The target was a xylose isomerase-like TIM barrel domain-containing protein from Hypericibacter.

Target sequence: MRNNDPRSRCIAILPDALVNGHLLAPGDPRREPLLRAFALLDDAGFGIVQLPPNDLSVERARASLDFALDQVADYLKHGYRILQVEMGAPPAWRSYLRQEIRRPAVAGIESFQLRADEAGLQAFAERLAAIRRAAGPSSASAVG

Starting minibinder sequence: MSEDEKYRSRIYKYDEKTGKFVEAEEGEFTEKELLEILKTKDAIVIMYDPNDNIKVFMYRTKA

Co-folded model of the target and the binder:
Amino acid sequence: MRNNDPRSRCIAILPDALVNGHLLAPGDPRREPLLRAFALLDDAGFGIVQLPPNDLSVERARASLDFALDQVADYLKHGYRILQVEMGAPPAWRSYLRQEIRRPAVAGIESFQLRADEAGLQAFAERLAAIRRAAGPSSASAVG
Amino acid sequence: MSEDEKYRSRIYKYDEKTGKFVEAEEGEFTEKELLEILKTKDAIVIMYDPNDNIKVFMYRTKA
Repeated sequence: MRNNDPRSRCIAILPDALVNGHLLAPGDPRREPLLRAFALLDDAGFGIVQLPPNDLSVERARASLDFALDQVADYLKHGYRILQVEMGAPPAWRSYLRQEIRRPAVAGIESFQLRADEAGLQAFAERLAAIRRAAGPSSASAVG
Repeated sequence: MSEDEKYRSRIYKYDEKTGKFVEAEEGEFTEKELLEILKTKDAIVIMYDPNDNIKVFMYRTKA
């Protein structure tokens, strides 16, 4: 486990395709941008909440989303910063997720539309840095 | 060091009767054990870092 910040209070809610970018064939042009996006999150110390696979039935996806949002709601109450990342074509259950993240219990979830190209990755890196600074200082860099 | 290191984890499985994920197991698991659990479509794993912050919340692996 690679977490150098014991007080990380940042969570990213990620589409399945981003979490599983490492499963793409080495020559697939989408692979490296996805691996870079995930590495940015990992390096910034974000916890990861994976969204259901796009091919999961609507019924199972809703149950999974309800469960995930209940977990996230508790973290929001404890001051965590939570970023929902969107990428690519929307799955069938996306309308449900969009409706549910507007409910008061999870109204603090922030959103970001990720484009898996150089400009999109740069914007993503900047957004992560801003969120990390707002969530609190990393004590590790103070040693230097 | 990874294969022998254990992580505090909670495992949830889909309950057909309620239509919800319910806790089936809590304990410390190696990465290999977690990967085996994640092969099922009906399981969610929450893995925690040493400070009990959520590290990874996962559905089945696609390996």

All structures and binding changes described here were predicted computationally, not observed in experiments.

## Mutant 1

Tyrosine in place of binder Phe21, proline in place of Met58 and arginine in place of Ala63 were together predicted to be deleterious relative to the starting design. Phe21 had rested against target Ala63, Ser64 and Phe67, Met58 had grazed target Gln50, and binder Ala63 had lacked a steady partner. The mutant could not be placed reliably. Proline, which has no backbone NH, may have disturbed the neighbouring strand pairing with the target.

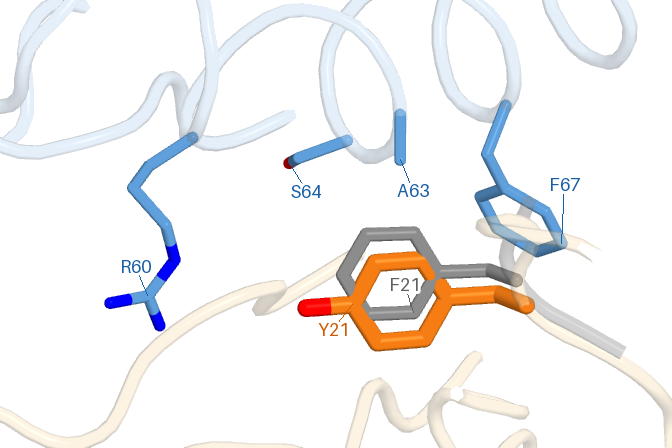
Tyrosine (orange) in place of binder Phe21 (gray), with target Arg60, Ala63, Ser64 and Phe67 in blue. Throughout, dashed lines are the polar contacts of just the one model drawn; the discussion ignores those that don't recur across predictions.

## Mutant 2

With phenylalanine in place of Tyr7 and lysine in place of Asn53, the binder was inferior by the score. Position 7 made no steady contact either way, while position 53 traded a hydrogen bond to target Tyr80 for marginal contact with target Gly45. The pose shifted, and binder Val56 replaced Phe57 as the backbone partner of target Ile48.

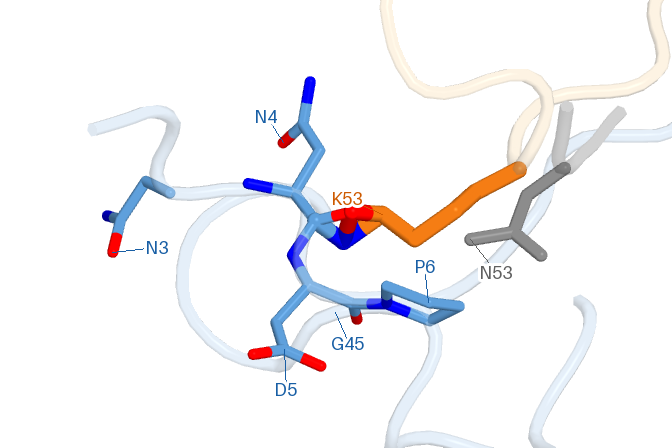
Lysine in place of binder Asn53, with target Asn3, Asp5, Pro6 and Gly45, the old binder overlaid on the new pose.

## Mutant 3

Leucine in place of binder Tyr48 was predicted to be deleterious. The tyrosine had brushed target Tyr75, whereas leucine found no lasting contact. The pairing again slid to binder Val56, and Phe57 left target Val49 and Phe67, suggesting that the ring at position 48 had helped hold the pose.

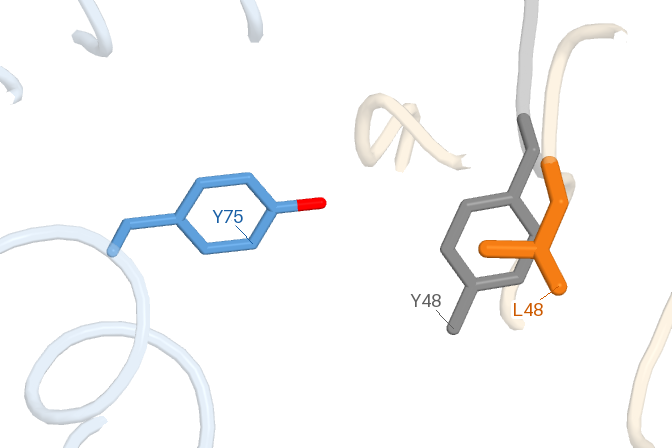
Leucine in place of binder Tyr48, with target Tyr75.

## Mutant 4

Proline in place of binder Ile46 and leucine in place of Arg60 gave a mutant inferior by the score. Ile46 had lain against target Phe67 and Gln71, while binder Arg60 had no steady partner. No dependable pose emerged, plausibly because proline disrupted the strand carrying position 46.

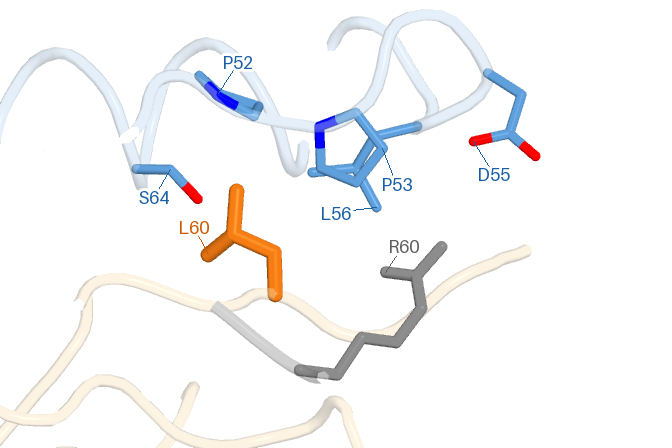
Leucine in place of binder Arg60, overlaid on the earlier pose, with target Pro52, Pro53, Asp55 and Leu56.

## Mutant 5

Isoleucine in place of binder Glu3 and arginine in place of Leu35 were predicted to be beneficial, and this mutant replaced the starting design as the running best. Neither position had contacted the target steadily, and afterwards only Arg35 did so at all, just reaching target Asn20. Elsewhere, binder Asn53 gained a hydrogen bond to target Ser8 and packing against Ser8 and Tyr80. The benefit may therefore have been indirect, and neither mutation could be credited alone.

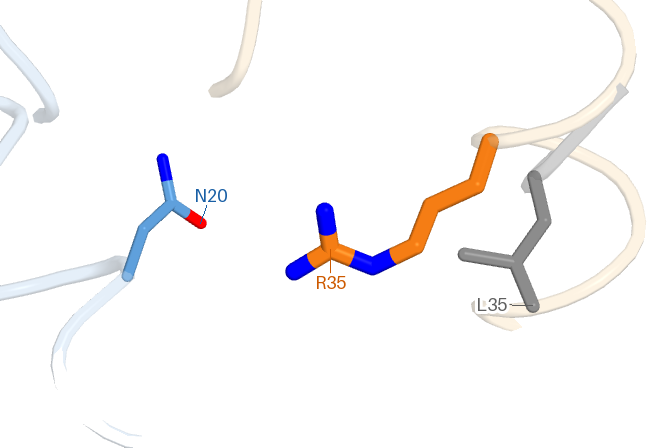
Arginine in place of binder Leu35, with target Asn20.

## Mutant 6

A binder carrying glycine in place of Ile54, tyrosine in place of Val56 and valine in place of Tyr59 was far inferior by the score. Ile54 had packed against target Val49 and Tyr75, Val56 had skimmed target Ile48, and Tyr59 had covered target Gln50, Leu51 and Pro52. The complex could no longer be modelled with confidence. Glycine probably both removed hydrophobic packing and loosened the strand, although its effect was not isolated.

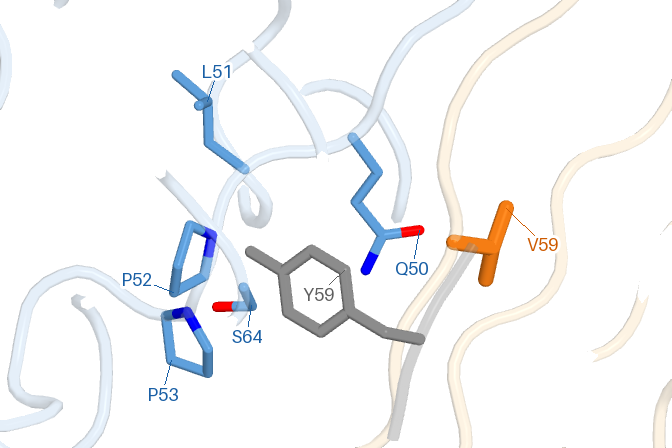
Valine in place of binder Tyr59, overlaid on the earlier pose, with target Gln50, Leu51 and Pro52.

## Mutant 7

Arginine in place of binder Lys55, valine in place of Phe57 and leucine in place of Tyr59 were predicted to be strongly deleterious. Lys55 and Phe57 had paired with the target backbone, the Phe57 ring had sat among target Val49, Phe67, Ala68 and Gln71, and Tyr59 had hydrogen-bonded to the backbone of target Leu51. No reliable pose remained, perhaps because two smaller aliphatic side chains could not cover the same surface as the rings.

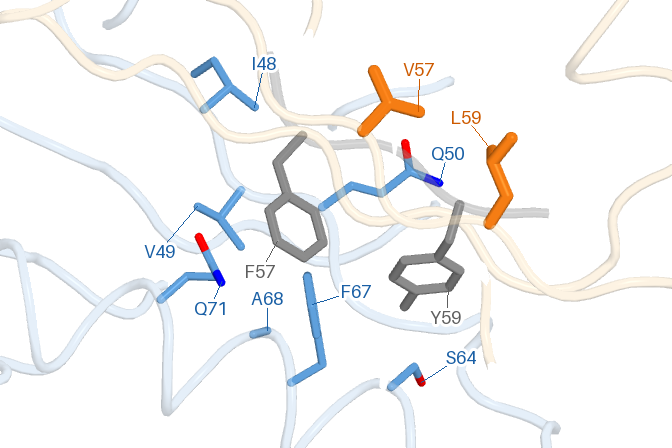
Valine in place of binder Phe57 and leucine in place of Tyr59, with target Val49, Gln50, Phe67 and Gln71.

## Mutant 8

Valine in place of Met58 left the binder far inferior by the score. Both side chains only grazed target Gln50, so the local contacts did not explain the drop. Elsewhere, binder Ile46 left target Gln71 and hydrogen bonds to target Ser8 and Tyr75 disappeared, although salt bridges formed with target Arg60 and Asp42.

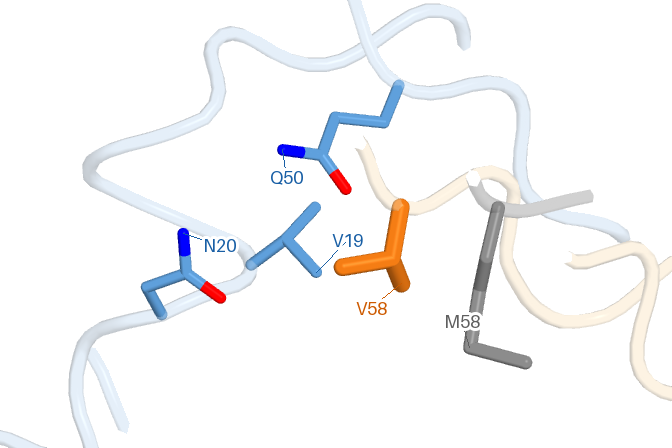
Valine in place of binder Met58, with target Val19, Asn20 and Gln50.

## Mutant 9

Combining tyrosine in place of binder Phe21 with isoleucine in place of Phe57 was predicted to be deleterious. Tyr21 added a hydrogen bond to target Ser64 but lost contact with target Phe67. Ile57 preserved the backbone pairing with target Ile48 and Gln50, yet no longer reached Phe67 or Ala68. Both mutations thus withdrew packing from the same target helix.

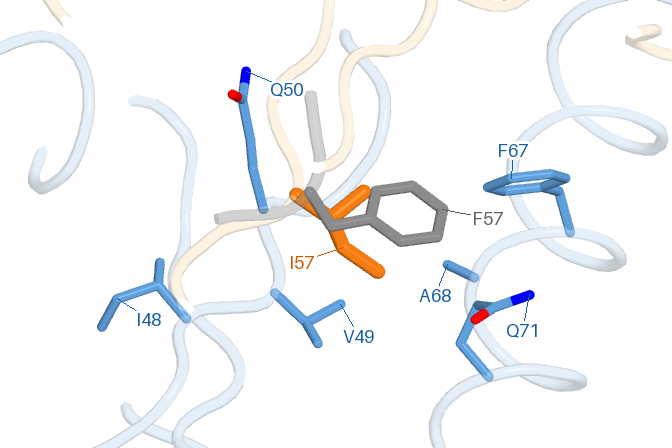
Isoleucine in place of binder Phe57, with target Ile48, Gln50, Phe67 and Ala68.

## Mutant 10

On its own, isoleucine in place of binder Phe57 was inferior by the score. It again kept the backbone pairing and the packing against target Val49 and Gln71 while losing Phe67 and Ala68, and binder Asn53 stopped packing against target Tyr80. In this pose, the longer aromatic side chain apparently bridged the target's strand and helix better.

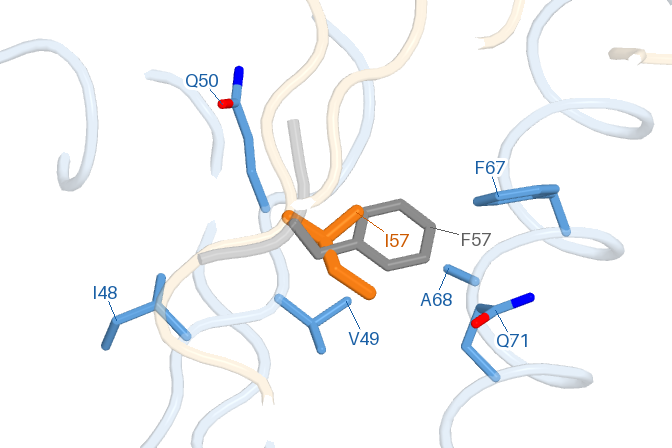
Isoleucine in place of binder Phe57, with target Val49, Phe67, Ala68 and Gln71.

## Mutant 11

Valine in place of binder Ile54 was predicted to be deleterious. Shorter by one carbon, it still met target Tyr75 but no longer target Val49, and the backbones of binder residues 52 and 54 lost their hydrogen bonds to Tyr75. The extra reach of isoleucine may have seated this end of the strand.

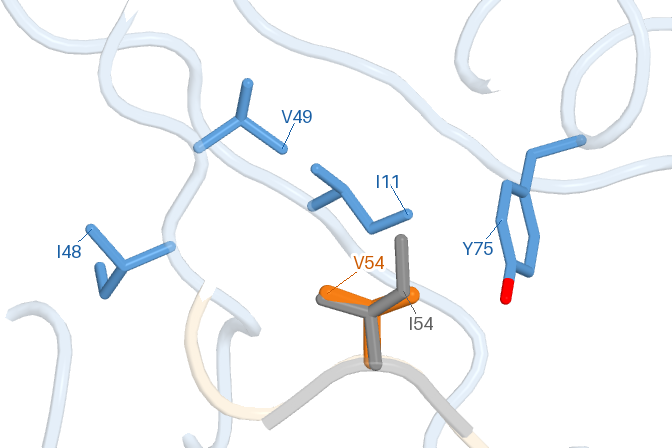
Valine in place of binder Ile54, with target Ile11, Ile48, Val49 and Tyr75.

## Mutant 12

With tyrosine in place of Phe21, arginine in place of Tyr59 and serine in place of Thr61, the binder was superior by the score and became the running best. Tyr21 retained target Ala63 and Ser64 but not Phe67. Arg59 had no steady contact where tyrosine had covered target Gln50 to Pro52, and of the threonine's light contacts Ser61 kept only target Pro53.

The pose shifted, so that binder Ile54 and Val56 paired with the backbone of target Ile48, Val56 met target Val49, and binder Asn53 left target Ser8. This strand register may have contributed, but similar shifts had accompanied the inferior mutants 2 and 3, and no single mutation could be credited.

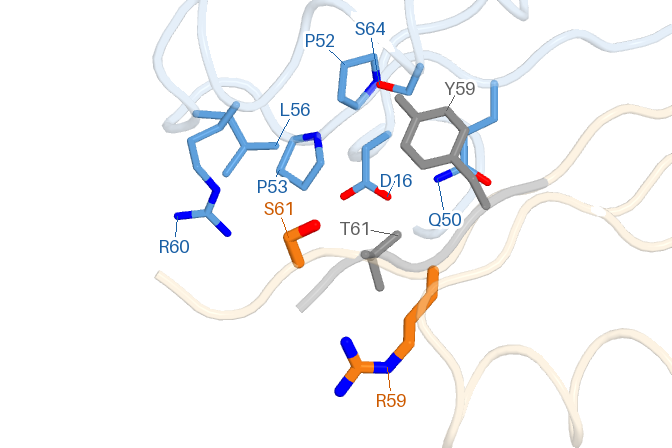
Arginine in place of binder Tyr59 and serine in place of Thr61, with target Asp16, Gln50, Pro52 and Pro53.

## Mutant 13

Glycine in place of binder Arg60 was predicted to be beneficial and was carried into the running best. The arginine had made glancing contacts with target Asp16, Pro53 and Asp55, and glycine made equally light ones with Asp16, Asn20, Leu23 and Pro53. Binder Arg35 gained a hydrogen bond to the backbone of target Val19, and binder Asp52 regained its bond to target Tyr75. A small, flexible residue probably let the loop settle more comfortably.

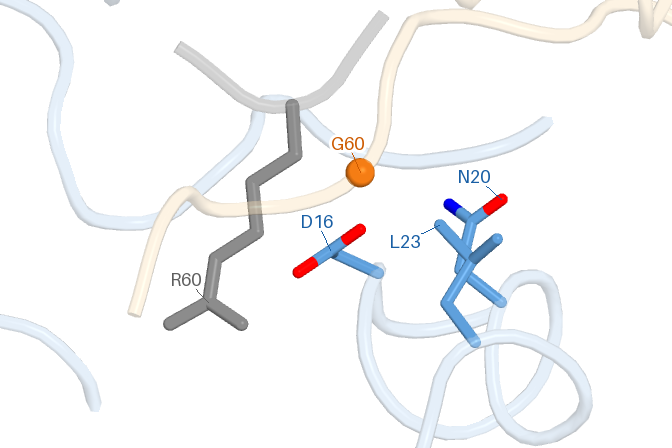
Glycine in place of binder Arg60, with target Asp16, Asn20 and Leu23, the old binder overlaid on the new pose.

## Mutant 14

Valine in place of binder Ile44 and glycine in place of Ile54 were predicted to be strongly deleterious. Ile44 had leaned on target Ser64 and Phe67, while Ile54 had paired with target Ile48 and packed against Tyr75. As with the earlier Gly54 mutant, no trustworthy pose was found, consistent with a need for a strand-favoring hydrophobic residue there.

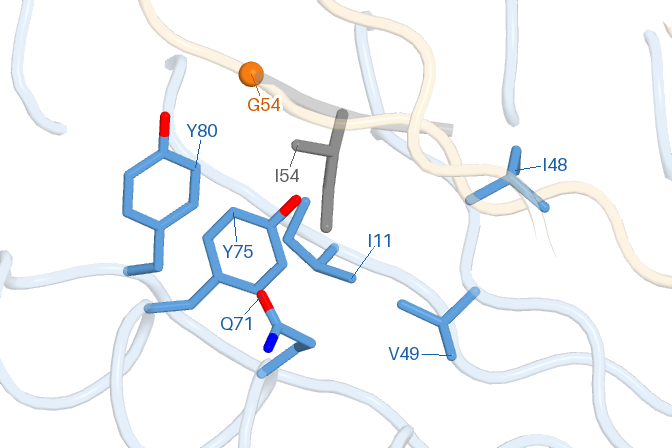
Glycine in place of binder Ile54, with target Ile11, Ile48, Val49 and Tyr75.

## Mutant 15

Phenylalanine in place of binder Tyr14, lysine in place of Asn51 and arginine in place of Asn53 yielded a mutant inferior by the score. Lacking the hydroxyl, Phe14 lost the hydrogen bond to target Glu59, and it kept target Ala63 but not Arg60. Lys51 lost a faint contact with target Tyr80. Arg53 exchanged hydrogen bonds to the backbone of target Ser8 and Cys10 for a salt bridge and hydrogen bond with target Asp42 and packing against Gly45, apparently without offsetting the losses.

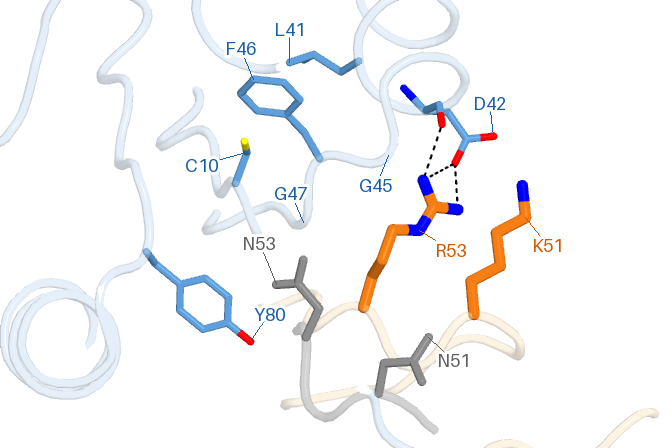
Arginine in place of binder Asn53 and lysine in place of Asn51, with target Cys10, Asp42, Gly45 and Tyr80.

## Mutant 16

Valine in place of binder Ile46, lysine in place of Asn51 and isoleucine in place of Phe57 were jointly predicted to be deleterious. Val46 still met target Phe67, and position 51 drifted from target Tyr80 towards Asn3 and Asp5. Phe57 had been facing target Val19 and Phe38, whereas Ile57 returned to the earlier register beside target Val49 and Gln71. Hydrogen bonds to target Glu59, Ser64 and Val19 vanished in the shift, suggesting that the ring had helped anchor the newer pose.

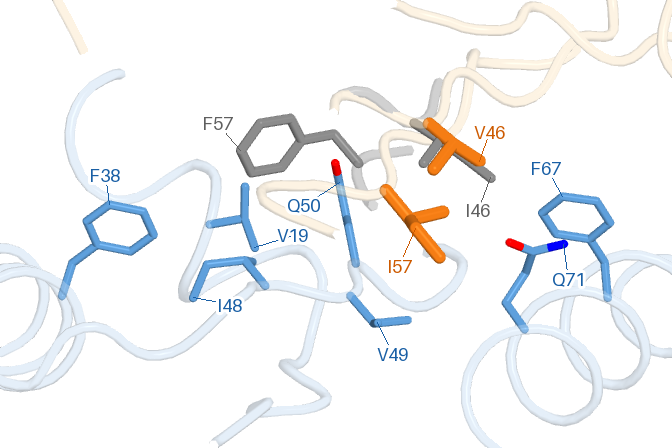
Isoleucine in place of binder Phe57 and valine in place of Ile46, with target Val19, Phe38, Val49 and Phe67.

## Mutant 17

With arginine in place of Lys13, lysine in place of Asn51 and arginine in place of Asn53, the binder was far inferior by the score. Position 13 had no steady contact before or after, and Lys51 and Arg53 behaved as in mutant 15. Binder Tyr21, Arg35 and Asp52 lost their hydrogen bonds to target Ser64, Val19 and Tyr75, respectively. These scattered losses may have mattered, but did not clearly explain the larger drop.

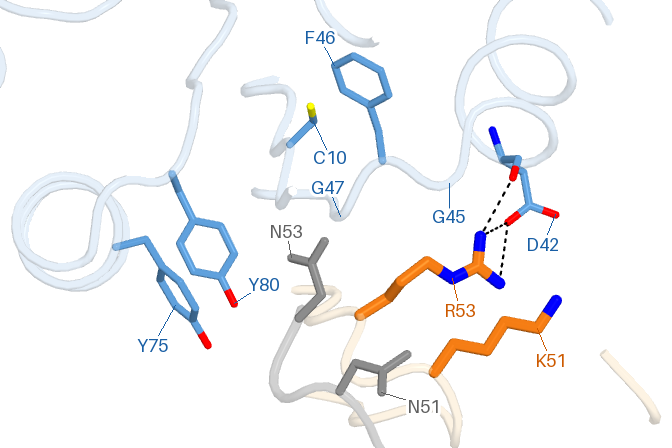
Arginine in place of binder Asn53 and lysine in place of Asn51, with target Cys10, Asp42, Tyr75 and Tyr80.

## Mutant 18

Valine in place of binder Arg35 and tyrosine in place of Gly60 were predicted to be strongly deleterious. Arg35 had reached target Val19 and His22, and Gly60 had lain near target Asp16, Asn20, Leu23 and Pro53, but neither replacement held a contact. Hydrogen bonds to target Glu59, Ser64 and Tyr75 were also lost. Valine was probably too short, and tyrosine may have been too bulky for the loop.

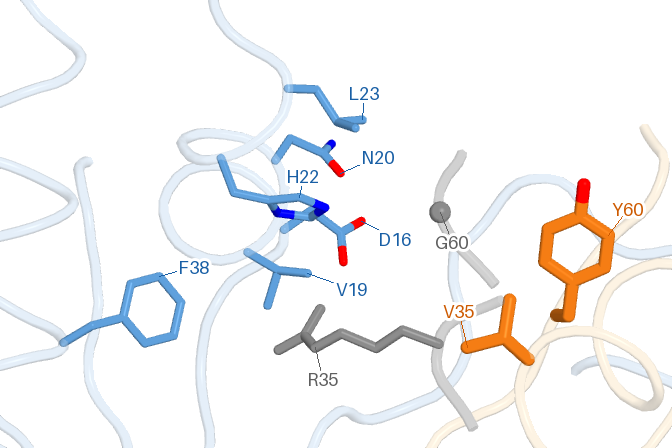
Valine in place of binder Arg35 and tyrosine in place of Gly60, with target Asp16, Val19, His22 and Leu23.

## Final design and target preferences

Mutant 13 was the best design overall and was far superior to the start by the score. It carried the new residues Ile3, Tyr21, Arg35, Arg59, Gly60 and Ser61, and its interface was predicted with confidence.

Final sequence: MSIDEKYRSRIYKYDEKTGKYVEAEEGEFTEKELREILKTKDAIVIMYDPNDNIKVFMRGSKA

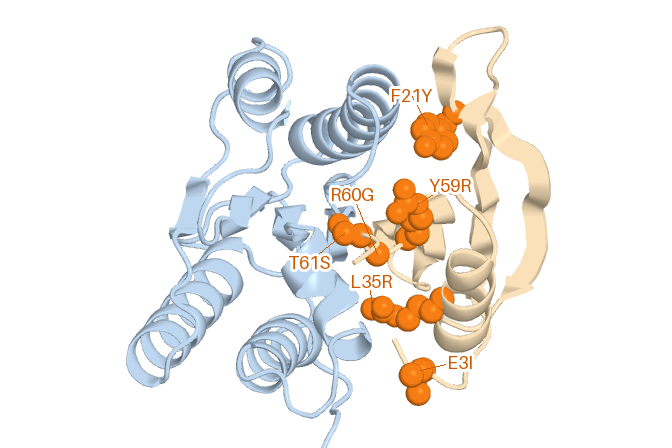
The final complex, with the target pale blue, the binder pale orange and side chains differing from the start as orange spheres.

The predictions favored a binder strand paired with the backbone of target Ile48 and Gln50 and lined with hydrophobic side chains. Binder Ile54 lay against target Tyr75, Val56 against target Val49, the Phe57 ring against target Val19 and Phe38, and the adjoining, unbranched Met58 along target Gln50 to Pro53. Aromatic and branched residues covered the neighbouring target helix: binder Tyr12, Ile44 and Ile46 met target Phe67, while binder Tyr14 and Tyr21 met target Ala63 and hydrogen-bonded to Glu59 and Ser64, respectively.

Around this core, the favored design used polar residues. Binder Asn53 and Arg35 bonded to the target backbone, binder Ser61 bonded to target Asp16, and binder Asp42, Lys55 and Arg59 formed salt bridges with target Arg60, Asp42 and Asp55, respectively. Glycine was preferred at binder position 60.

The predictions most directly disfavored the smaller binder residues Leu48, Val54, Ile57 and Val58, each tested alone in the earlier register. Proline at 46 or 58, glycine at 54, positive charge at 51 or 53, and leucine or tyrosine at 60 also appeared only in inferior mutants, though always alongside other mutations.